Client: My target is an ASCH domain-containing protein from Bacteroidota: MKENLESVENLWNNFIETNPNNTNKDIPISFYFCDNKIDADECAELVIKGIKRATATSLWWFKKNNEQLPKIGDQYIITDWSGNAKAVIEATKIELVPYNEITSEFAEIEGEGDKSLEYWKKVHKDYYSREMEPFNEEFDENMIIVCEQFKVVYLK

The starting minibinder, 64 residues long, is: MSSIELLRRQLKAAGDSPAVQALEARLDEIQAMLDAGPTEEDLEDILDEAYERLHRIQNAHRRR

Where do they meet?

Consultant: All the structures and outcomes here are computed, not measured. The binder's first and third helices lie against the target's N-terminal helix, around Lys2, Leu5 and Glu9. The third helix continues past target Tyr32 and leads into a tail of three arginines, which reach among the target's aromatic and acidic residues. We compare each mutant with the parent, meaning the best design so far.

Client: Binder Leu6, in the first helix, rests against target Lys2, Glu6 and Glu9. Does changing leucine 6 to arginine undermine what the parent does well?

Consultant: Yes, it undermines predicted binding, and no reliable pose emerges. The nearby glutamates might seem to invite a positive charge, but leucine's compact, nonpolar shape probably fits better against this helix.

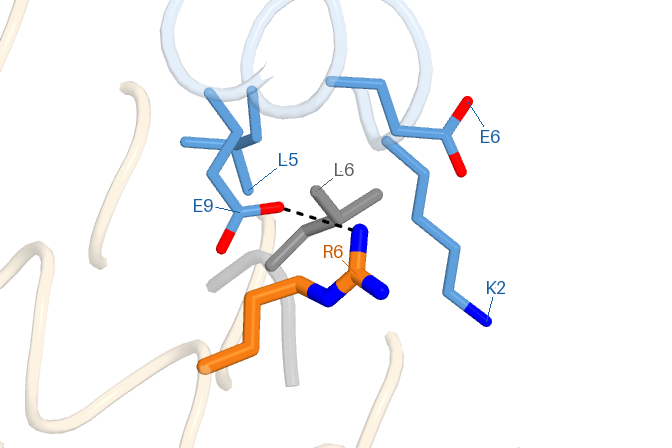
Leucine 6 to arginine, with the old side chain gray, the new one orange, and target Lys2, Leu5, Glu6 and Glu9 blue. Each close-up shows one of several predicted models, with close polar atoms joined by dashes; a bond that most other predictions lack is treated as absent in the text.

Client: On the same helix, binder Arg9 forms a salt bridge with target Glu9. With arginine 9 to phenylalanine, does the binder become less sticky?

Consultant: Yes, it is predicted to be less sticky. Its placement is uncertain, but phenylalanine cannot pair with a negative charge, so losing the bridge is a likely cause.

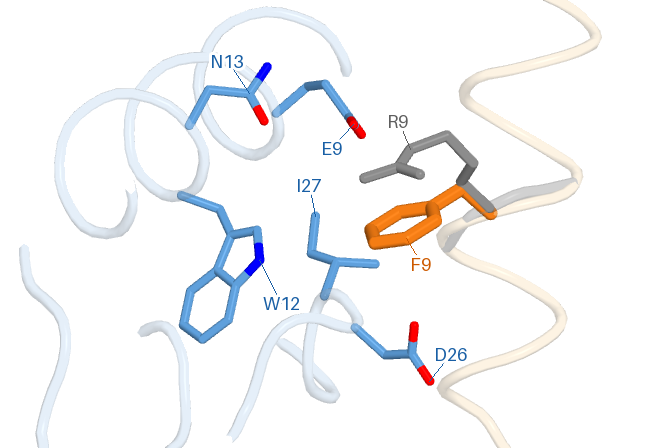
Arginine 9 to phenylalanine, overlaid on the parent's pose near target Glu9, Trp12 and Asn13.

Client: Binder Ala14, also in the first helix, only grazes target Ile29. Would alanine 14 to valine tighten or loosen the grip?

Consultant: Tighten it, by prediction. Valine settles against target Ile29, and that added hydrophobic contact seems to outweigh the hydrogen bonds lost by binder Gln10 and Gln58. This mutant becomes the parent.

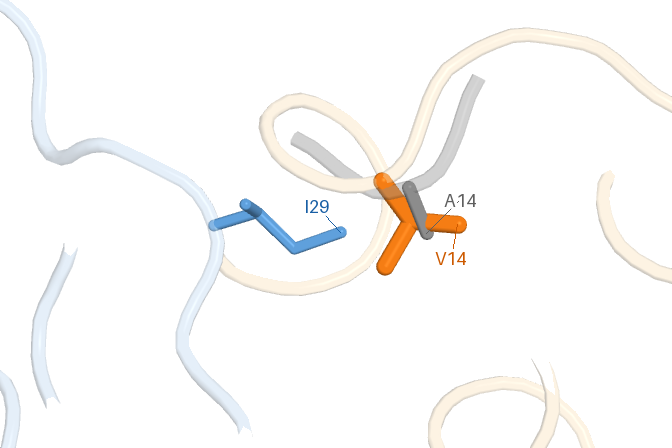
Alanine 14 to valine, beside target Ile29.

Client: In the tail, binder Arg62 touches target Tyr32, Asp35 and Trp61 and hydrogen-bonds to Tyr127. Is arginine 62 to histidine an upgrade or a downgrade?

Consultant: A predicted downgrade. Histidine keeps the contacts with target Tyr32 and Tyr127 and leans on Cys34, but no longer lies against Asp35 or Trp61. Binder Ala60 also loses its hold on target Trp61 and Asn65. A short, mostly neutral ring probably cannot replace arginine's reach and charge.

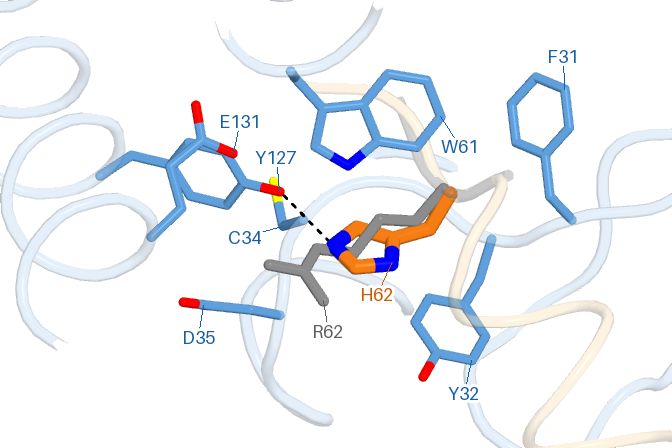
Arginine 62 to histidine, among target Tyr32, Cys34, Asp35, Trp61 and Tyr127.

Client: Binder Ala60, late in the third helix, touches target Asn65, and its backbone hydrogen-bonds to Trp61. In the model, does alanine 60 to glutamine tighten or loosen the complex?

Consultant: It loosens the modelled complex greatly, leaving no dependable arrangement to inspect. With the backbone so close to the target, there may be no room for a longer side chain.

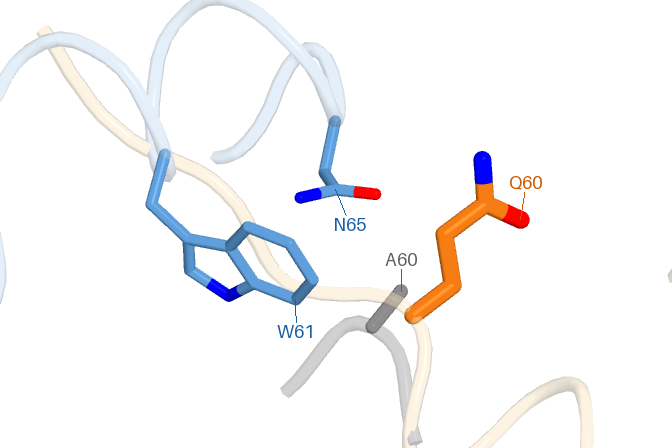
Alanine 60 to glutamine, overlaid on the parent's pose beside target Trp61 and Asn65.

Client: Back in the first helix, binder Leu7 meets target Leu5. Does leucine 7 to tryptophan undermine the parent's binding?

Consultant: Yes, severely, according to the prediction. The binder cannot be placed with confidence. Tryptophan is hydrophobic too, but its broad, rigid rings are probably too bulky for a spot where two leucines meet.

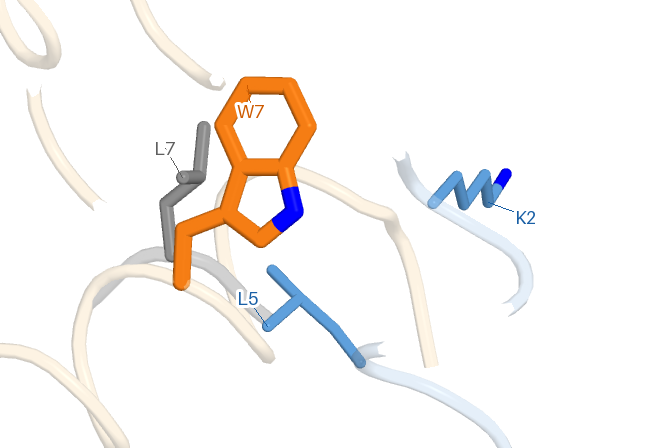
Leucine 7 to tryptophan, overlaid on the parent's pose near target Lys2 and Leu5.

Client: Binder Ala13, further along that helix, sits against target Ile27 in this parent. Does alanine 13 to leucine make the binder less sticky?

Consultant: Yes, it is expected to be far less sticky, and it has no clear bound position. I suspect the helix runs too close to this target loop to accommodate leucine.

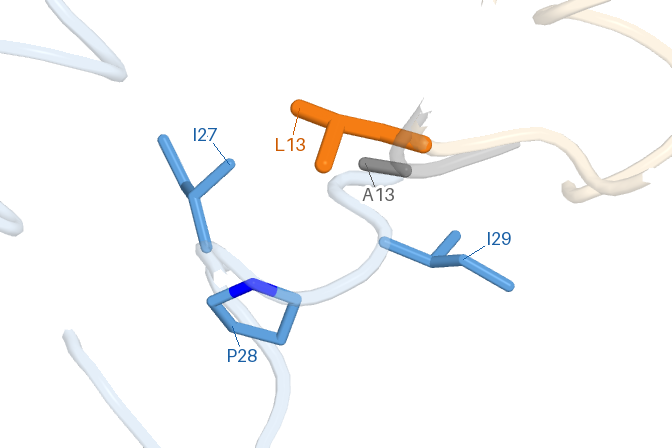
Alanine 13 to leucine, beside target Ile27, Pro28 and Ile29.

Client: Binder Leu6 now touches target Lys2, Leu5, Glu6 and Glu9. The binder's terminal Arg64 lies against target Cys34, Ala56, His124 and Tyr127, with salt bridges to Glu110 and Glu112. Would leucine 6 to tyrosine plus arginine 64 to leucine tighten or loosen the grip?

Consultant: Loosen it sharply, in the prediction, with no trustworthy pose. Leucine cannot make those salt bridges, and tyrosine may crowd the target helix, but the two effects cannot be separated.

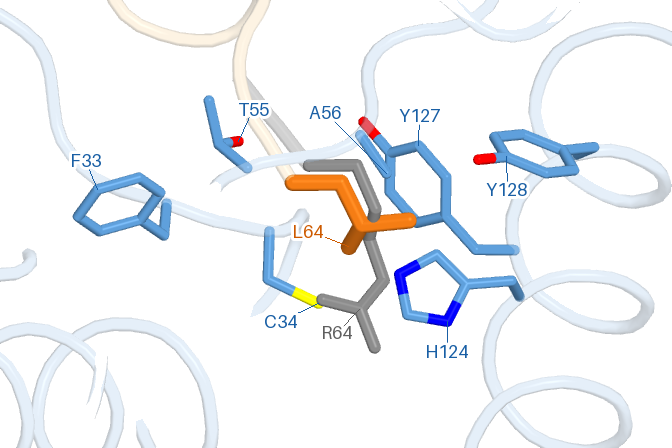
Arginine 64 to leucine, among target Cys34, Ala56, His124 and Tyr127.

Client: Return to binder Ala13, against target Ile27. Is alanine 13 to glycine an upgrade or a downgrade?

Consultant: A downgrade in computed binding. Glycine gains a backbone hydrogen bond with target Ser30 but gives up Ile27, and binder Leu6, Leu7 and Arg9 each lose some packing. Its flexibility may also weaken the helix. Since leucine fares badly too, alanine looks like the size that fits.

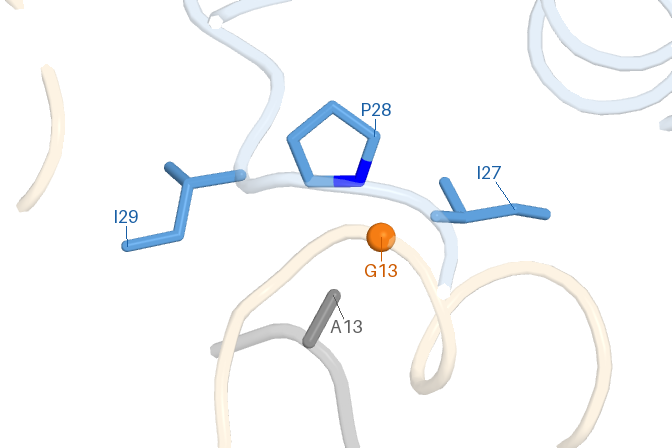
Alanine 13 to glycine, beside target Ile27, Pro28 and Ile29.

Client: Suppose we combine alanine 13 to leucine, at target Ile27, with arginine 64 to leucine, at the bridges to target Glu110 and Glu112. Does the complex tighten or loosen?

Consultant: The modelled complex is much looser, and its geometry is unresolved. Leucine at binder position 13 is already very damaging alone, so this says little about position 64 itself.

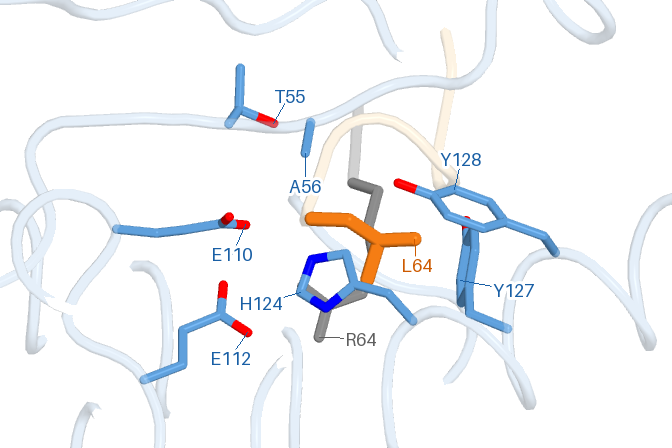
Arginine 64 to leucine, with target Glu110, Glu112, His124 and Tyr127.

Client: Binder Glu24, in the second helix, has no lasting contact with the target. Does glutamate 24 to glutamine undermine the parent?

Consultant: No, predicted binding keeps pace. Glutamine also stays clear of the target, so this charge seems to matter little. Binder Arg64 gains a backbone hydrogen bond to target Thr55, but without a clear benefit the parent stays as it is.

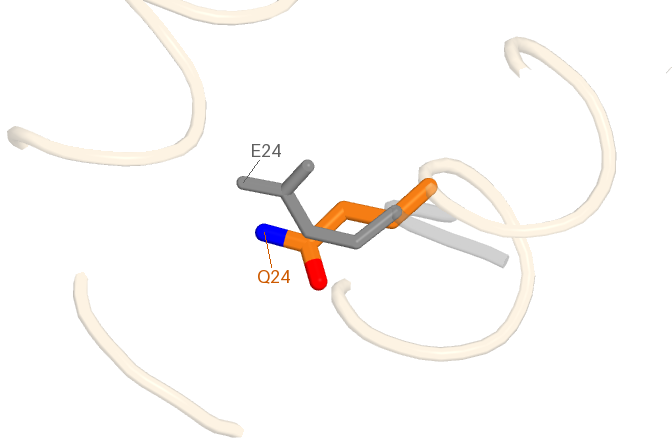
Glutamate 24 to glutamine, with no target residue near enough to show.

Client: Binder Asp45, in the third helix, likewise lacks a consistent partner on the target. With aspartate 45 to proline, does the binder become less sticky?

Consultant: No, it is predicted to become stickier, and Pro45 joins Val14 in the parent. That is surprising, because proline usually disrupts helices, and it makes no stable target contact here. The bond from binder Arg64 to target Thr55 appears again, but it also accompanies the neutral change at position 24, so the contacts do not explain the gain.

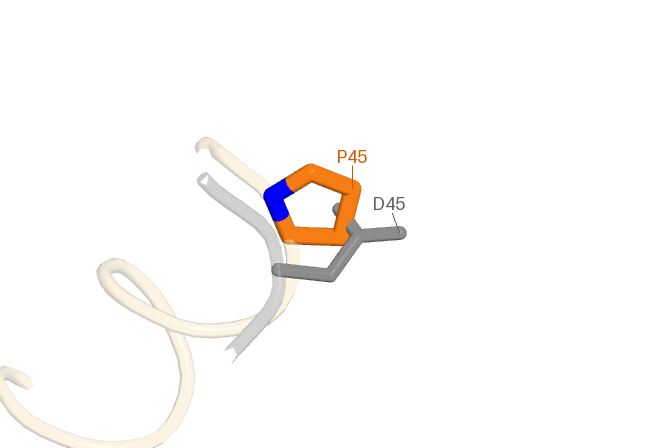
Aspartate 45 to proline, with no target residue close enough to draw.

Client: At the binder's N-terminus, Met1 touches target Glu9 and makes a backbone hydrogen bond to Lys2. Binder Arg64 still bridges to target Glu110 and Glu112. Would methionine 1 to glutamate with arginine 64 to valine tighten or loosen the grip?

Consultant: Loosen it greatly, the model suggests, and no convincing pose remains. Valine forfeits the salt bridges, while the new glutamate may repel target Glu9. Either or both could be responsible.

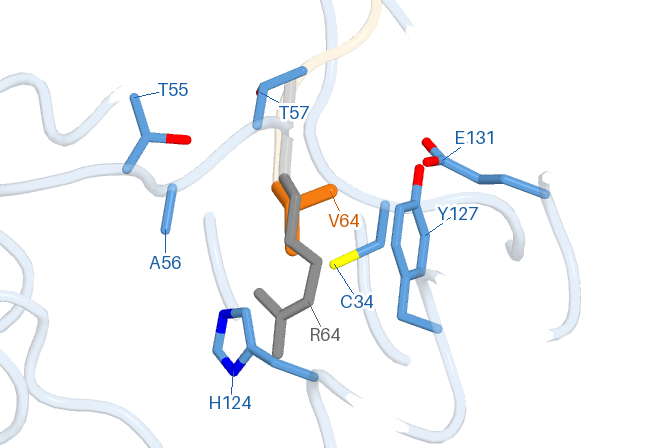
Arginine 64 to valine, among target Cys34, Thr55, Ala56, His124 and Tyr127.

Client: Binder Val20 sits in the second helix, without regular target contact. Is valine 20 to alanine an upgrade or a downgrade?

Consultant: A predicted downgrade. Alanine does not engage the target either. Elsewhere, binder Gln10 trades a hydrogen bond to target Ser30 for contact with Val8, which hardly explains the result. Perhaps valine's bulk supports the binder's own fold.

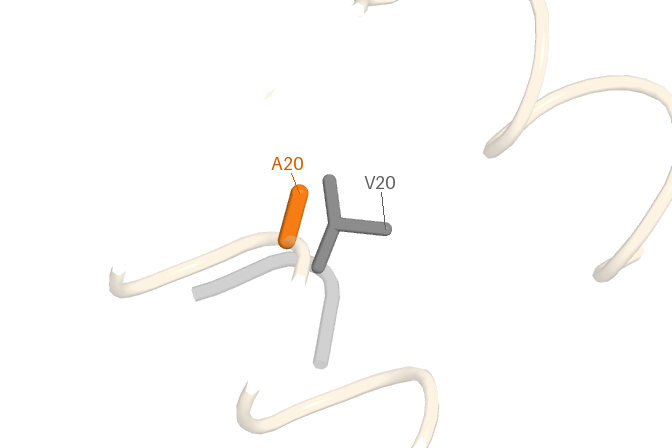
Valine 20 to alanine, with no target residue in drawing range.

Client: Binder His55, in the third helix, touches target Tyr32 and Trp81 and hydrogen-bonds to the latter's backbone. Does histidine 55 to phenylalanine tighten or loosen the complex?

Consultant: It tightens the modelled complex, so Phe55 is carried forward. The ring keeps target Tyr32 and exchanges Trp81 for Met1, Ser82 and Gly83, while binder Ser3 gains a hydrogen bond to target Lys2. This patch apparently rewards a larger nonpolar face more than histidine's hydrogen bond.

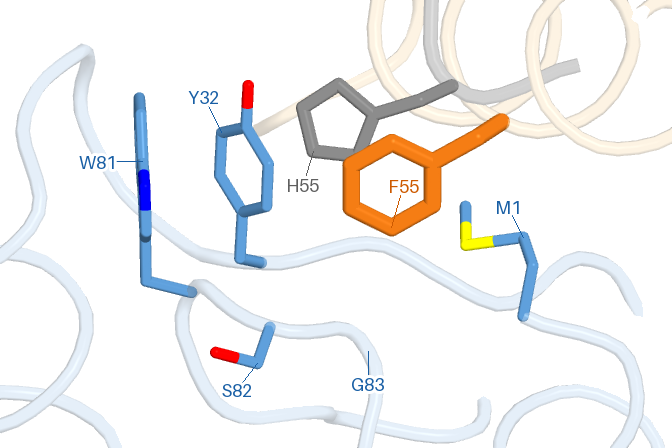
Histidine 55 to phenylalanine, among target Met1, Tyr32, Trp81, Ser82 and Gly83.

Client: Binder Arg62 now lies against target Tyr32 and Trp61, hydrogen-bonding to Tyr127 and the Cys34 backbone. Does arginine 62 to phenylalanine undermine that?

Consultant: Yes, binding is predicted to weaken. Phenylalanine touches target Tyr32, Cys34 and Asp35, and its backbone bonds to Trp61 and Tyr127, but the hydrogen bond to Cys34 is gone. Binder Val14 also loses target Ile29. As with histidine, a ring seems a poor substitute for a long, charged hydrogen-bond donor.

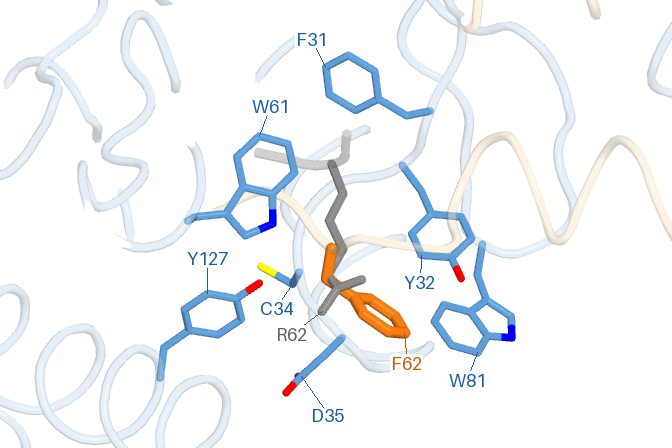
Arginine 62 to phenylalanine, among target Tyr32, Cys34, Asp35, Trp61 and Tyr127.

Client: In the third helix, binder Tyr51 covers target Met1, Lys2 and Leu5, while binder Ile57 has no persistent target contact. Is tyrosine 51 to isoleucine with isoleucine 57 to leucine an upgrade or a downgrade?

Consultant: An upgrade in predicted binding, and both changes are kept. Ile51 retains the same partners, and Leu57 stays off the interface. Nearby packing shifts: target Leu5 gains binder Leu6 and loses Leu54, while target Met1 gains binder Asp48 and loses Phe55. The smaller isoleucine may let the helices settle, or leucine may stabilize its helix, but neither change is tested alone.

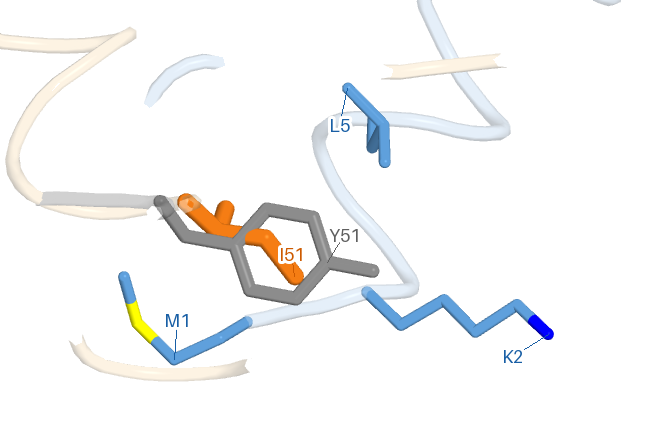
Tyrosine 51 to isoleucine, against target Met1, Lys2 and Leu5.

Client: Which design is best overall?

Consultant: That last mutant, which is predicted to bind far better than the start. It carries Val14, Pro45, Ile51, Phe55 and Leu57: MSSIELLRRQLKAVGDSPAVQALEARLDEIQAMLDAGPTEEDLEPILDEAIERLFRLQNAHRRR

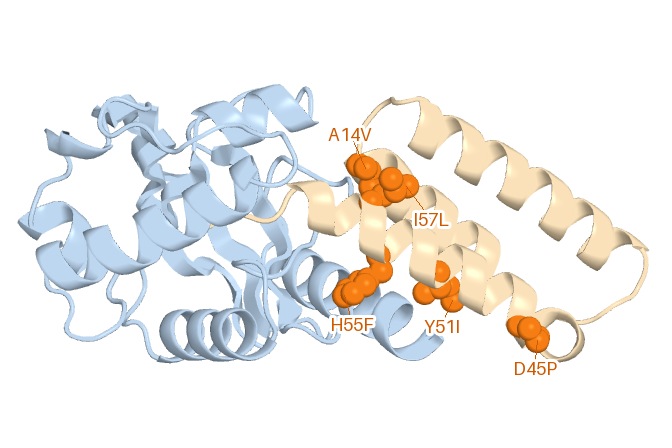
The final complex, with the target pale blue, the binder pale orange and the side chains that differ from the start as orange spheres.

Client: So what does this target want from a binder?

Consultant: Around target Leu5, the predictions favor medium-sized aliphatic side chains at binder positions 6, 7 and 51, with binder Arg9 alongside to pair with target Glu9. Against the target loop from Ile27 to Ile29, they favor alanine at binder position 13 and valine at 14. Beside target Tyr32, they prefer phenylalanine at 55.

They also favor the arginine tail. Binder Arg62 combines packing with hydrogen bonds, Arg63 bridges to target Glu67 and Glu148, and Arg64 to target Glu110 and Glu112. The evidence is firmest for Arg62, since Arg63 is never changed and Arg64 changes only alongside another residue. Away from the interface, Val20 and Pro45 are preferred for unclear reasons.

The predictions argue against extra bulk at binder positions 7, 13 and 60, glycine at 13, arginine at 6, and rings in place of Arg9 or Arg62. Added nonpolar surface seems to help where there is room for it and no charged interaction is sacrificed.